Student: The target is a MerR family transcriptional regulator from an unclassified Rhodococcus, possibly just one domain of it: MTEQLTEPDAALYVDRSIRTLKHWRSRGDITAEKDGPGRILYRTTDLDAALALQAERYLARPKGGRPRRNT

The starting minibinder is: SSAERERLKDQMLAALAAGDDERFLRLGERLLAVGFPGATSPRDLRNIRELRAGFRAVVTLPPGEQEAAFLAVYRYFKLLVHRFEERRAAQ

Computed backbone of the complex, before any changes:
């Protein structure tokens, strides 16, 4: 199932804050697109991949480090 | 309710882990009923049909791929439930 979502809908979809989505975009975990009016859009498949990437990083984390926000 | 949907999600994950496809799909029907109570519009019925097809597709995947595929369908289910609830609140 593939759909393009606005930032508020994308945040709902991944169960994260919009701030977390901006953080993911800033560090290259996801690429957003723009529609005709210039709104930021995310594909559901790219959001799914970004979530999988966070889970992989968590499993590969150095043990004993502080938990990070916005993941 | 949201709590019932999350409980069904956990039961569906357990059914996948057990390889119990019949239980998984039965729980999927219950999840759809809980998420879209009283749905009758063509849009809502189409959304339910797509989600059901999504759940059916999960059990055809290799076992190692099923959890991620289910979670993607479940995320889309939550979005569609939110939209369904918003449309009903606006009437």
């Amino acid at each position: 199932m593939t759909e393009q979502l606005t930032e508020p809908d994308a945040a709902l979809y991944v169960d994260r804050s919009i701030r977390t989505l901006k953080h993911w975009r800033s560090r290259g975990d996801i690429t957003a697109e723009k529609d005709g009016p210039g709104r930021i859009l995310y594909r559901t498949t790219d959001l799914d991949a970004a979530l999988a990437l966070q889970a992989e990083r968590y499993l590969a984390r150095p043990k004993g480090g502080r938990p990070r926000r916005n993941t | 309710s949201s709590a019932e949907r999350e409980r069904l999600k956990d039961q569906m994950l357990a059914a996948l882990a057990a390889g119990d496809d019949e239980r998984f799909l039965r729980l999927g029907e219950r999840l759809l009923a809980v998420g879209f109570p009283g749905a009758t519009s063509p849009r809502d019925l189409r959304n339910i049909r797509e989600l059901r097809a999504g759940f059916r597709a999960v059990v055809t995947l290799p076992p190692g791929e099923q959890e991620a595929a289910f979670l993607a369908v479940y995320r889309y289910f939550k979005l569609l439930v939110h939209r369904f609830e918003e449309r009903r609140a606006a009437q």

Tutor: All structures here are computed, and every effect on binding is inferred from those models rather than measured.

Student: What happens with Ala53→Glu in the binder's third helix and Gln66→Arg in its fourth? Neither original residue keeps contact with the target.

Tutor: This design is a better predicted binder than the start and becomes the reference. The new side chains don't engage the target either, so contacts don't explain the gain.

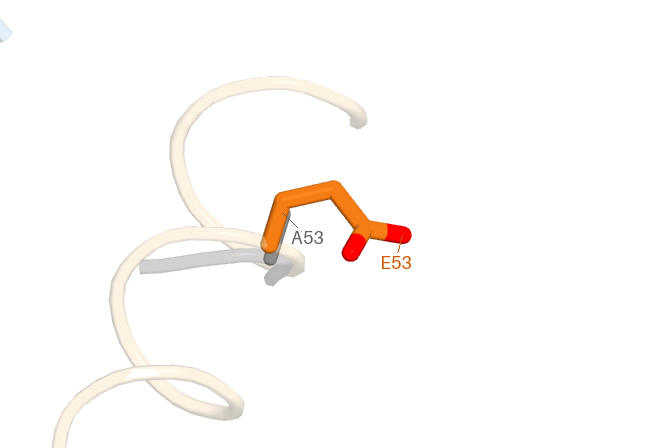
Ala53→Glu, with no target residue near enough to draw; close-ups show old side chains in gray, new ones in orange and target residues in blue. Only one of the repeated predictions is pictured each time, with dashes for its possible hydrogen bonds; the description keeps to bonds found in a majority of the models.

Student: How about Arg75→Lys with Tyr76→Lys, both in helix 4? Arg75 lies against the target's Tyr13 and Leu51 and forms a salt bridge with its Asp48. Tyr76 rests on the target's Met1, Glu3 and Tyr13, and hydrogen-bonds to that glutamate.

Tutor: Computed binding drops sharply, and the binder has no reliable placement. Lysine supplies positive charge, but probably replaces neither arginine's flat, hydrogen-bonding guanidinium group nor tyrosine's broad ring.

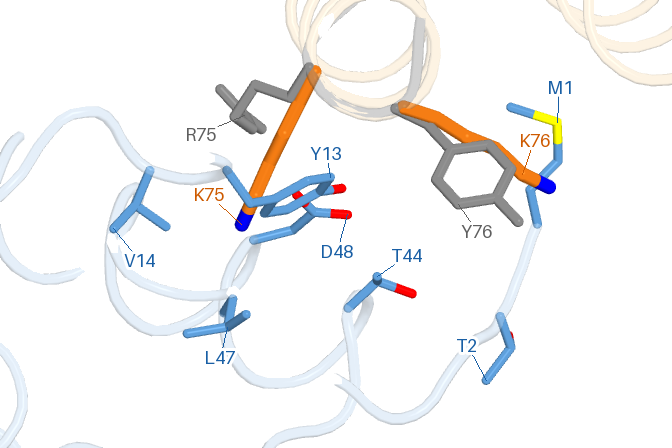
Arg75→Lys and Tyr76→Lys overlaid on the reference pose, near target Met1, Tyr13 and Asp48.

Student: And Thr40→Ser, in a binder loop, with Glu53→Ala? Both positions lack lasting target contacts.

Tutor: Predicted binding is essentially unchanged, so the reference stays. Neither replacement engages the target. Undoing the mutation at 53 costs little here, which suggests the glutamate is dispensable, though the serine could mask an effect.

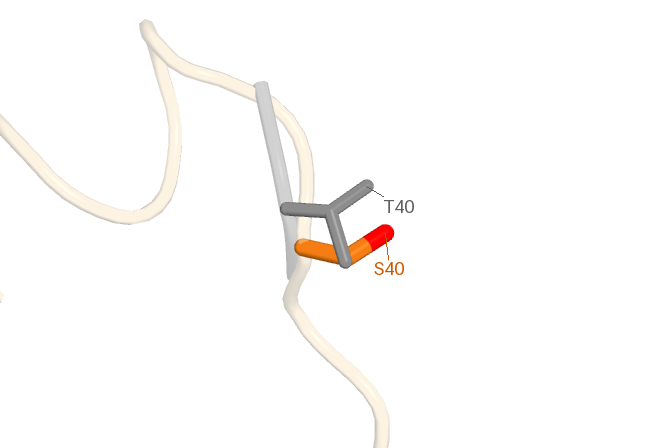
Thr40→Ser, with no target residue close enough to show.

Student: Suppose Arg75→Lys comes with His82→Phe. The arginine pairs with target Asp48, and the histidine, further along helix 4, leans on target Leu12.

Tutor: The design badly underperforms in silico, with no trustworthy arrangement of the complex. Tyr76 is intact this time, which casts suspicion on the lysine, although phenylalanine's larger, nonpolar ring may contribute.

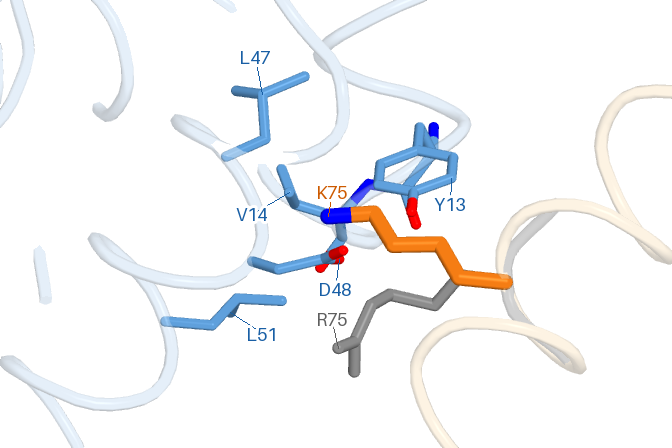
Arg75→Lys superimposed on the reference pose, with target Tyr13, Asp48 and Leu51.

Student: What about Glu50→Arg and Leu79→Phe? Glu50, in helix 3, only grazes the target's Met1, while Leu79, in helix 4, nestles against its Leu5, Asp9 and Tyr13.

Tutor: That gives a much poorer predicted binder, whose position is uncertain. A rigid aromatic ring may not fit where the branched leucine does, but the charge reversal at 50 could also matter.

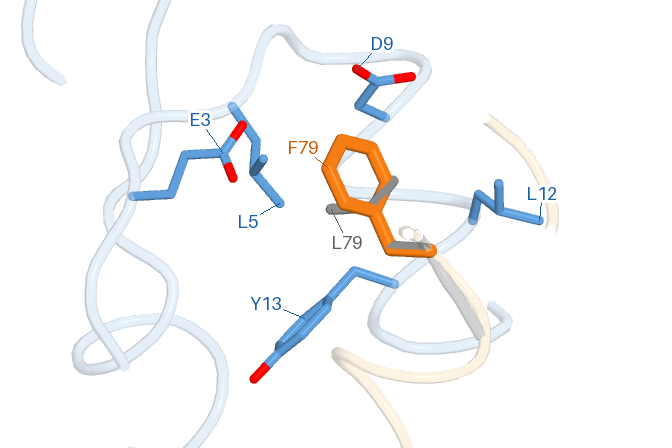
Leu79→Phe placed on the reference pose, among target Leu5, Asp9, Leu12 and Tyr13.

Student: What do Arg75→Ala and Tyr76→Gln do? Both original residues touch target Tyr13, with the arginine also reaching target Asp48 and the tyrosine target Glu3.

Tutor: Computed binding falls steeply, and no dependable pose emerges. Alanine cannot make the salt bridge, and glutamine can hydrogen-bond but has no ring, so the pair plausibly strips away both charge pairing and packing surface.

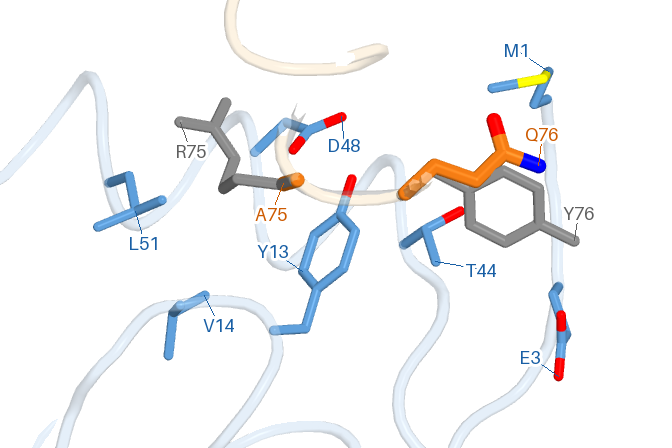
Arg75→Ala and Tyr76→Gln on the reference pose, beside target Glu3, Tyr13 and Asp48.

Student: Take the binder's Leu51→Phe with Ala72→Leu. Its Leu51, in helix 3, contacts target Met1, and Ala72, in helix 4, just brushes target Tyr13 and Asp48.

Tutor: This underperforms the reference by a wide margin, and the docking is unresolved. Light contact need not mean spare room: leucine may crowd those two target residues and put a greasy group beside a carboxylate. Phenylalanine's share is unknown.

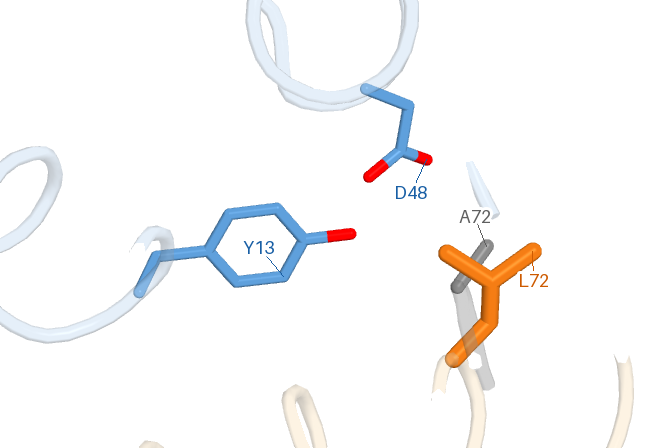
Ala72→Leu beside target Tyr13 and Asp48.

Student: What comes of Val73→Ala and Tyr76→Val? These helix 4 residues both touch target Met1, and the tyrosine extends to target Glu3 and Tyr13.

Tutor: The result is a far poorer predicted binder with no convincing pose. Both side chains shrink, probably leaving the target's N-terminal end too little to rest on, and the hydroxyl that bonds to its Glu3 is gone.

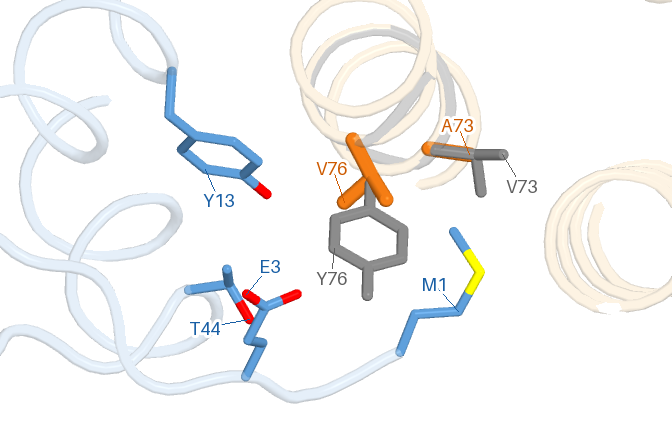
Tyr76→Val and Val73→Ala laid over the reference pose, near target Met1, Glu3 and Tyr13.

Student: And Leu51→Met with Val73→Phe in the binder? Both original side chains sit against target Met1.

Tutor: Computed binding goes down heavily, and the model cannot settle on a complex. Methionine is close to leucine in size, so the much bulkier phenylalanine is the likelier culprit, perhaps crowding the target's Met1 or the binder's own helices.

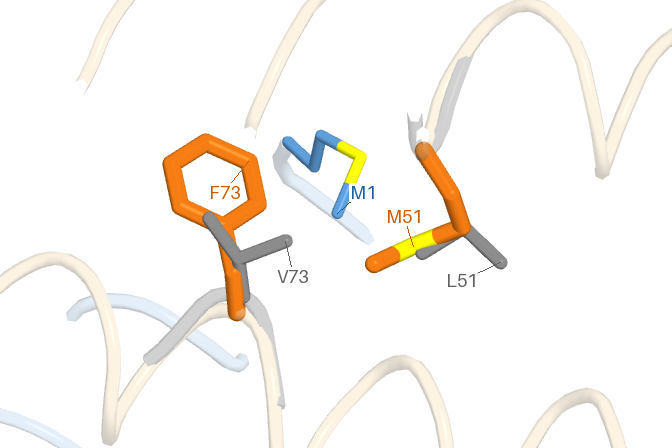
Val73→Phe and Leu51→Met overlaid on the reference pose, next to target Met1.

Student: How does Ala72→Trp fare with Leu79→Tyr? The alanine lightly touches target Tyr13 and Asp48, and the leucine fits against target Leu5, Asp9 and Tyr13.

Tutor: It falls far short of the reference in silico, without a credible placement. Two large rings arrive on the same face of helix 4, and either might hold it away from the target.

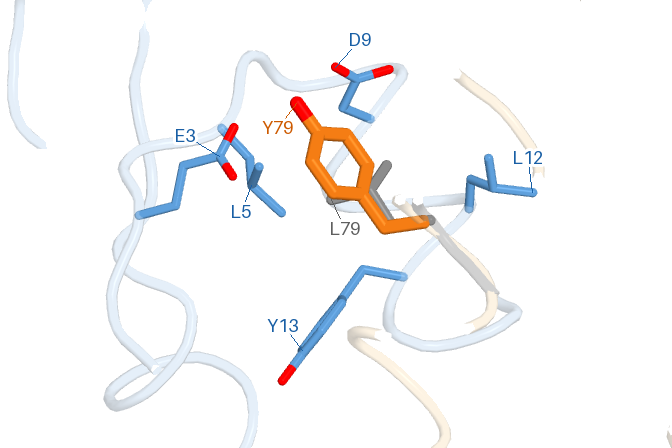
Leu79→Tyr superimposed on the reference pose, among target Leu5, Asp9, Leu12 and Tyr13.

Student: What about Ala72→Met and Arg75→Pro? Both positions face target Tyr13 and Asp48, the alanine loosely and the arginine through packing and a salt bridge.

Tutor: Predicted binding is much weaker, and the pose is unreliable. Proline removes the charge and, lacking a backbone amide hydrogen, tends to disrupt helices. Methionine's bulk may compound the damage.

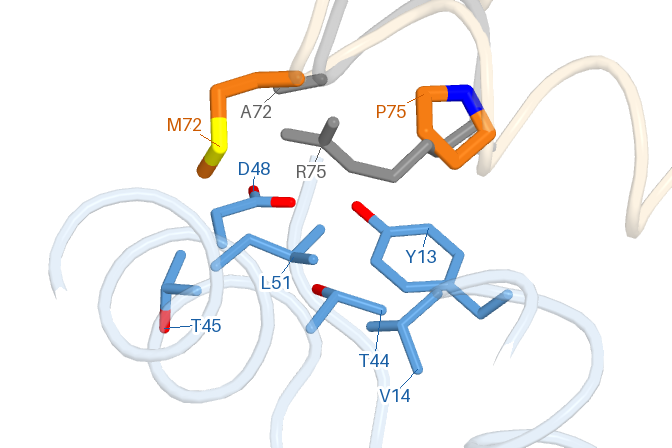
Arg75→Pro and Ala72→Met on the reference pose, near target Tyr13, Asp48 and Leu51.

Student: Consider Glu50→Leu with Arg75→Glu. The glutamate skims target Met1, and the arginine meets target Tyr13, Asp48 and Leu51.

Tutor: We get a far poorer predicted binder, with no clear docking position. A negative charge facing the target's Asp48 would be expected to turn attraction into repulsion, so little can be learned about the leucine at 50.

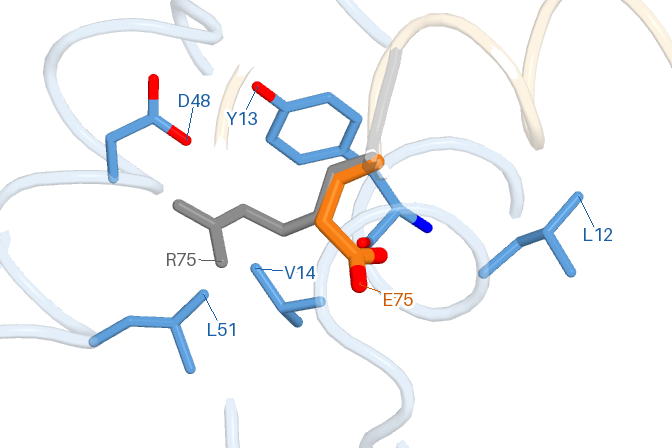
Arg75→Glu placed on the reference pose, with target Tyr13, Asp48 and Leu51.

Student: What if the binder takes Ala18→Arg and Leu51→Met? Ala18, in helix 1, has no stable target contact, while the leucine touches target Met1.

Tutor: This design outperforms the reference in silico and replaces it. Met51 keeps the contact with target Met1, Arg18 stays clear of the target, and the binder's Tyr76 now also touches target Thr44. Flexible methionine may adapt better to its neighbors, but the two mutations' effects can't be separated. Its being tolerated does strengthen the earlier case against Phe73.

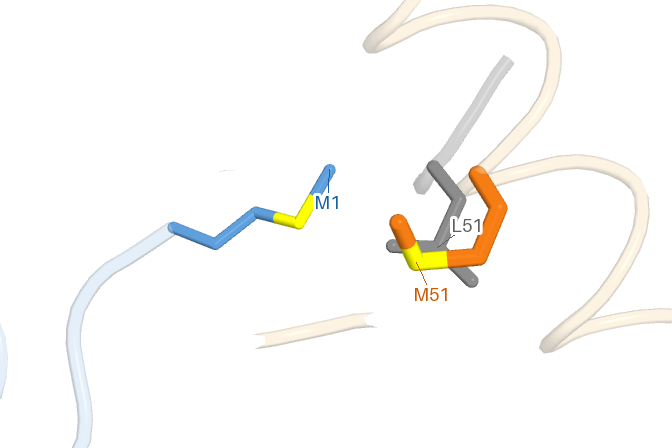
The binder's Leu51→Met beside target Met1.

Student: How about Asp20→Arg and Lys78→Arg? Asp20 is in a binder loop and doesn't engage the target. Lys78, in helix 4, makes glancing contact with target Leu12, Tyr13 and Asp15.

Tutor: Computed binding holds about level, and neither mutation is kept. Arg78 hydrogen-bonds to the backbone of target Leu12 and Tyr13, and lies against target Asp15 in a salt bridge. Arg20 adds no contact, and the binder's Tyr76 loses target Thr44. Perhaps the new polar bonds merely replace bonds to water: extra contacts don't guarantee a better prediction.

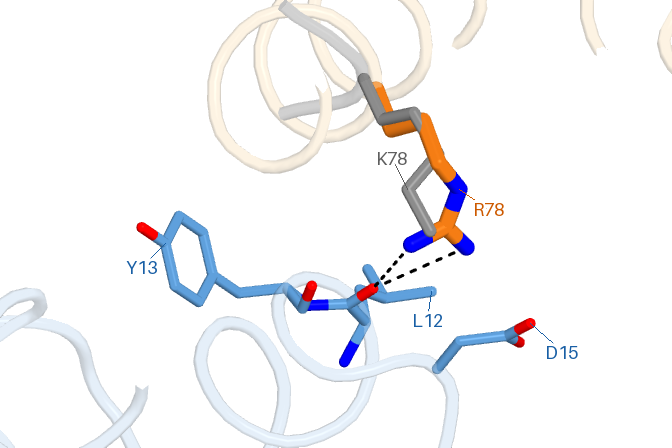
Lys78→Arg with target Leu12, Tyr13 and Asp15.

Student: What happens with Arg75→Leu and Arg83→Tyr? Arg75 forms its salt bridge with target Asp48, and Arg83, late in helix 4, pairs with target Glu3 and Asp9.

Tutor: Computed binding plunges, and the complex is poorly defined. Both replacements offer packing surface but no charge, which likely leaves those target acids without partners.

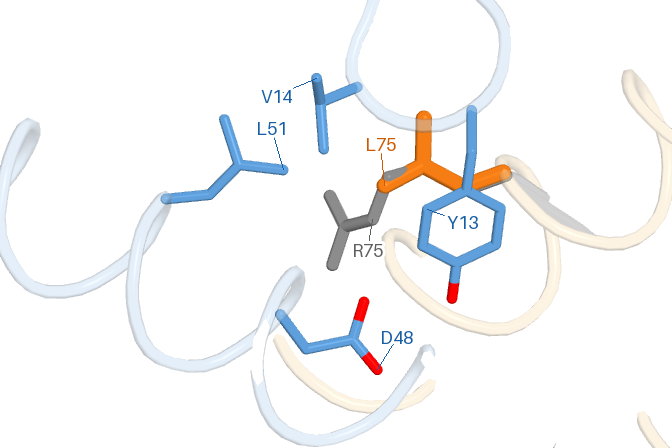
Arg75→Leu overlaid on the reference pose, near target Tyr13, Asp48 and Leu51.

Student: And Ala72→Leu with Lys78→Tyr? Both original contacts are faint, the alanine's with target Tyr13 and Asp48, the lysine's with target Leu12, Tyr13 and Asp15.

Tutor: The design underperforms severely in silico and finds no secure pose. Leucine at 72 again accompanies a large loss, consistent with crowding, though removing the positive charge near target Asp15 may hurt too.

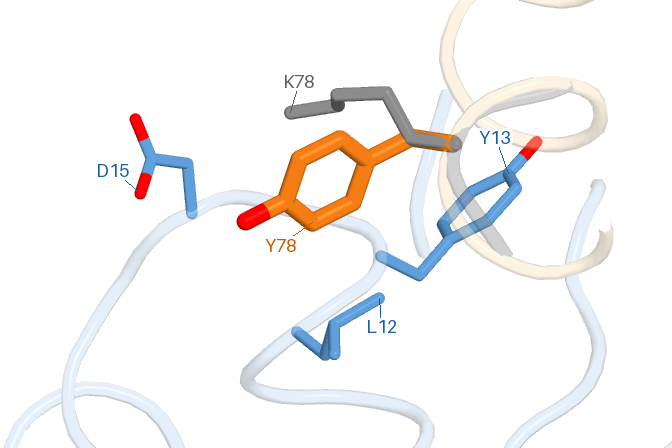
Lys78→Tyr laid over the reference pose, beside target Leu12, Tyr13 and Asp15.

Student: Suppose Ala72→Met joins Arg83→Asn. The alanine sits at the edge of target Tyr13 and Asp48, and the arginine bridges target Glu3 and Asp9.

Tutor: It is a much poorer predicted binder, and its placement can't be trusted. Short, neutral asparagine cannot form those salt bridges, and methionine may be too large for position 72. Either could account for the loss.

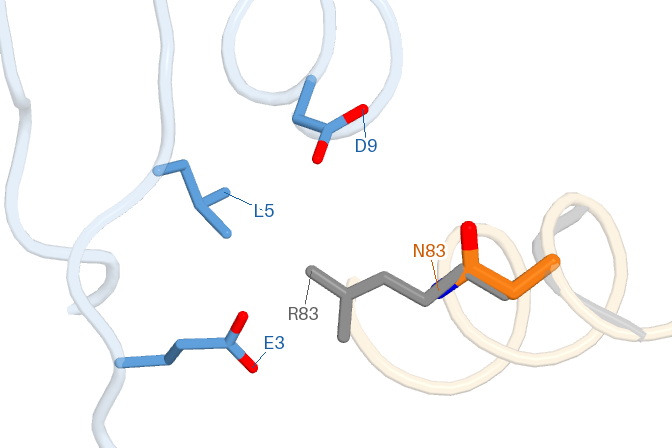
Arg83→Asn on the reference pose, with target Glu3, Leu5 and Asp9.

Student: What about Ala72→Ser with Arg83→Lys? Again, the alanine grazes target Tyr13 and Asp48, and the arginine pairs with target Glu3 and Asp9.

Tutor: Computed binding goes up, making this the new reference. Ser72 hydrogen-bonds to target Tyr13 and Asp48, with a backbone hydrogen bond to that tyrosine as well. Lys83 retains the salt bridge to target Asp9 but not to Glu3. The binder's Tyr76 loses its hydrogen bond to target Glu3 and its contact with Thr44, and the binder's Glu50 now sits near the like charge of that Glu3. Serine plausibly outweighs these costs by adding a hydroxyl with little bulk, though lysine may share the credit.

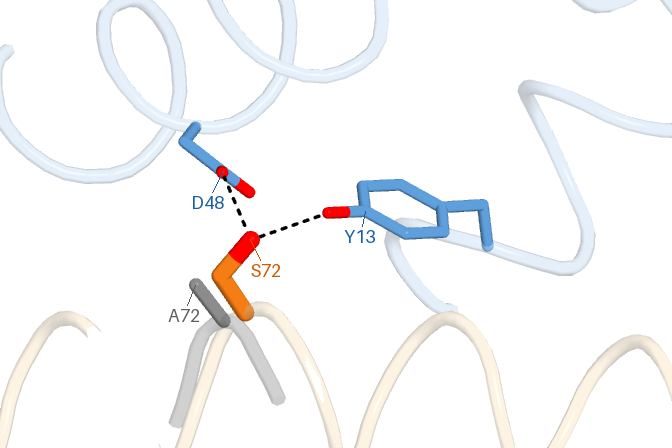
Ala72→Ser with target Tyr13 and Asp48.

Student: What do Tyr76→Gly and Leu79→Ala do? The tyrosine covers target Met1, Glu3 and Tyr13, and the leucine now contacts target Leu5, Asp9 and Leu12.

Tutor: Predicted binding declines drastically, leaving no believable pose. The pair removes much of helix 4's packing surface, and glycine probably loosens the helix too. The reference stands.

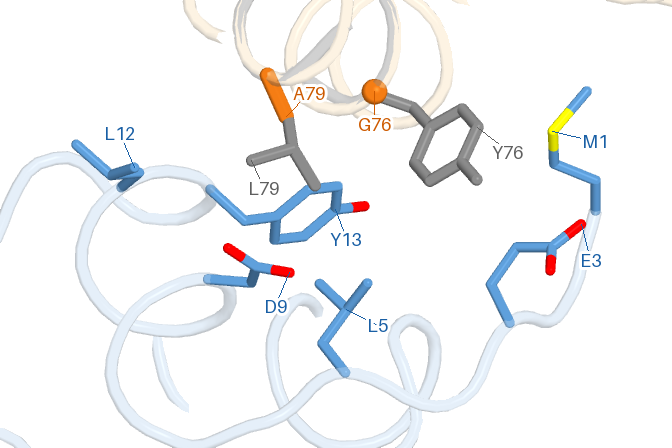
Tyr76→Gly and Leu79→Ala superimposed on the reference pose, near target Met1, Glu3, Leu5, Asp9, Leu12 and Tyr13.

Student: Which design comes out best overall?

Tutor: The one carrying Ala18→Arg, Leu51→Met, Ala53→Glu, Gln66→Arg, Ala72→Ser and Arg83→Lys. It is a far better predicted binder than the start, with a confidently modelled interface: SSAERERLKDQMLAALARGDDERFLRLGERLLAVGFPGATSPRDLRNIREMREGFRAVVTLPPGEREAAFLSVYRYFKLLVHKFEERRAAQ

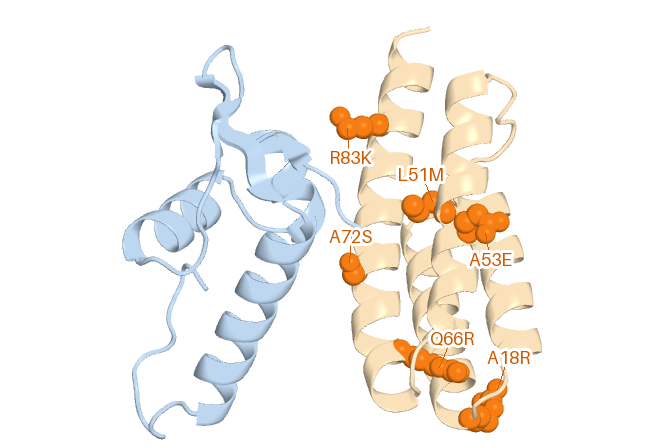
The final complex, with the target pale blue, the binder pale orange and side chains that differ from the start as orange spheres.

Student: So what does this target want from a binder?

Tutor: The predictions favor one helix presenting small polar, hydrophobic and positive side chains around the target's Tyr13. On the binder, that means serine at 72 to hydrogen-bond with target Tyr13 and Asp48, and arginine at 75 to pack against target Tyr13 and Leu51 while pairing with Asp48. Tyrosine at 76 covers target Met1, Glu3 and Tyr13, leucine at 79 meets target Leu5, Asp9 and Leu12, and histidine at 82 rests on that Leu12. A positive residue at 83 pairs with target Asp9, and methionine at 51 contributes contact with target Met1 from the neighboring helix.

The predictions disfavor replacing the binder's Arg75, even with lysine, or giving up its Tyr76 ring. They also argue against bulky residues at 72, replacing Val73 or Leu79 with an aromatic or alanine, and neutral residues at 83. Because mutations always come in pairs, these preferences are inferences, best supported where a position recurs with different partners, as 72, 75, 76 and 79 do.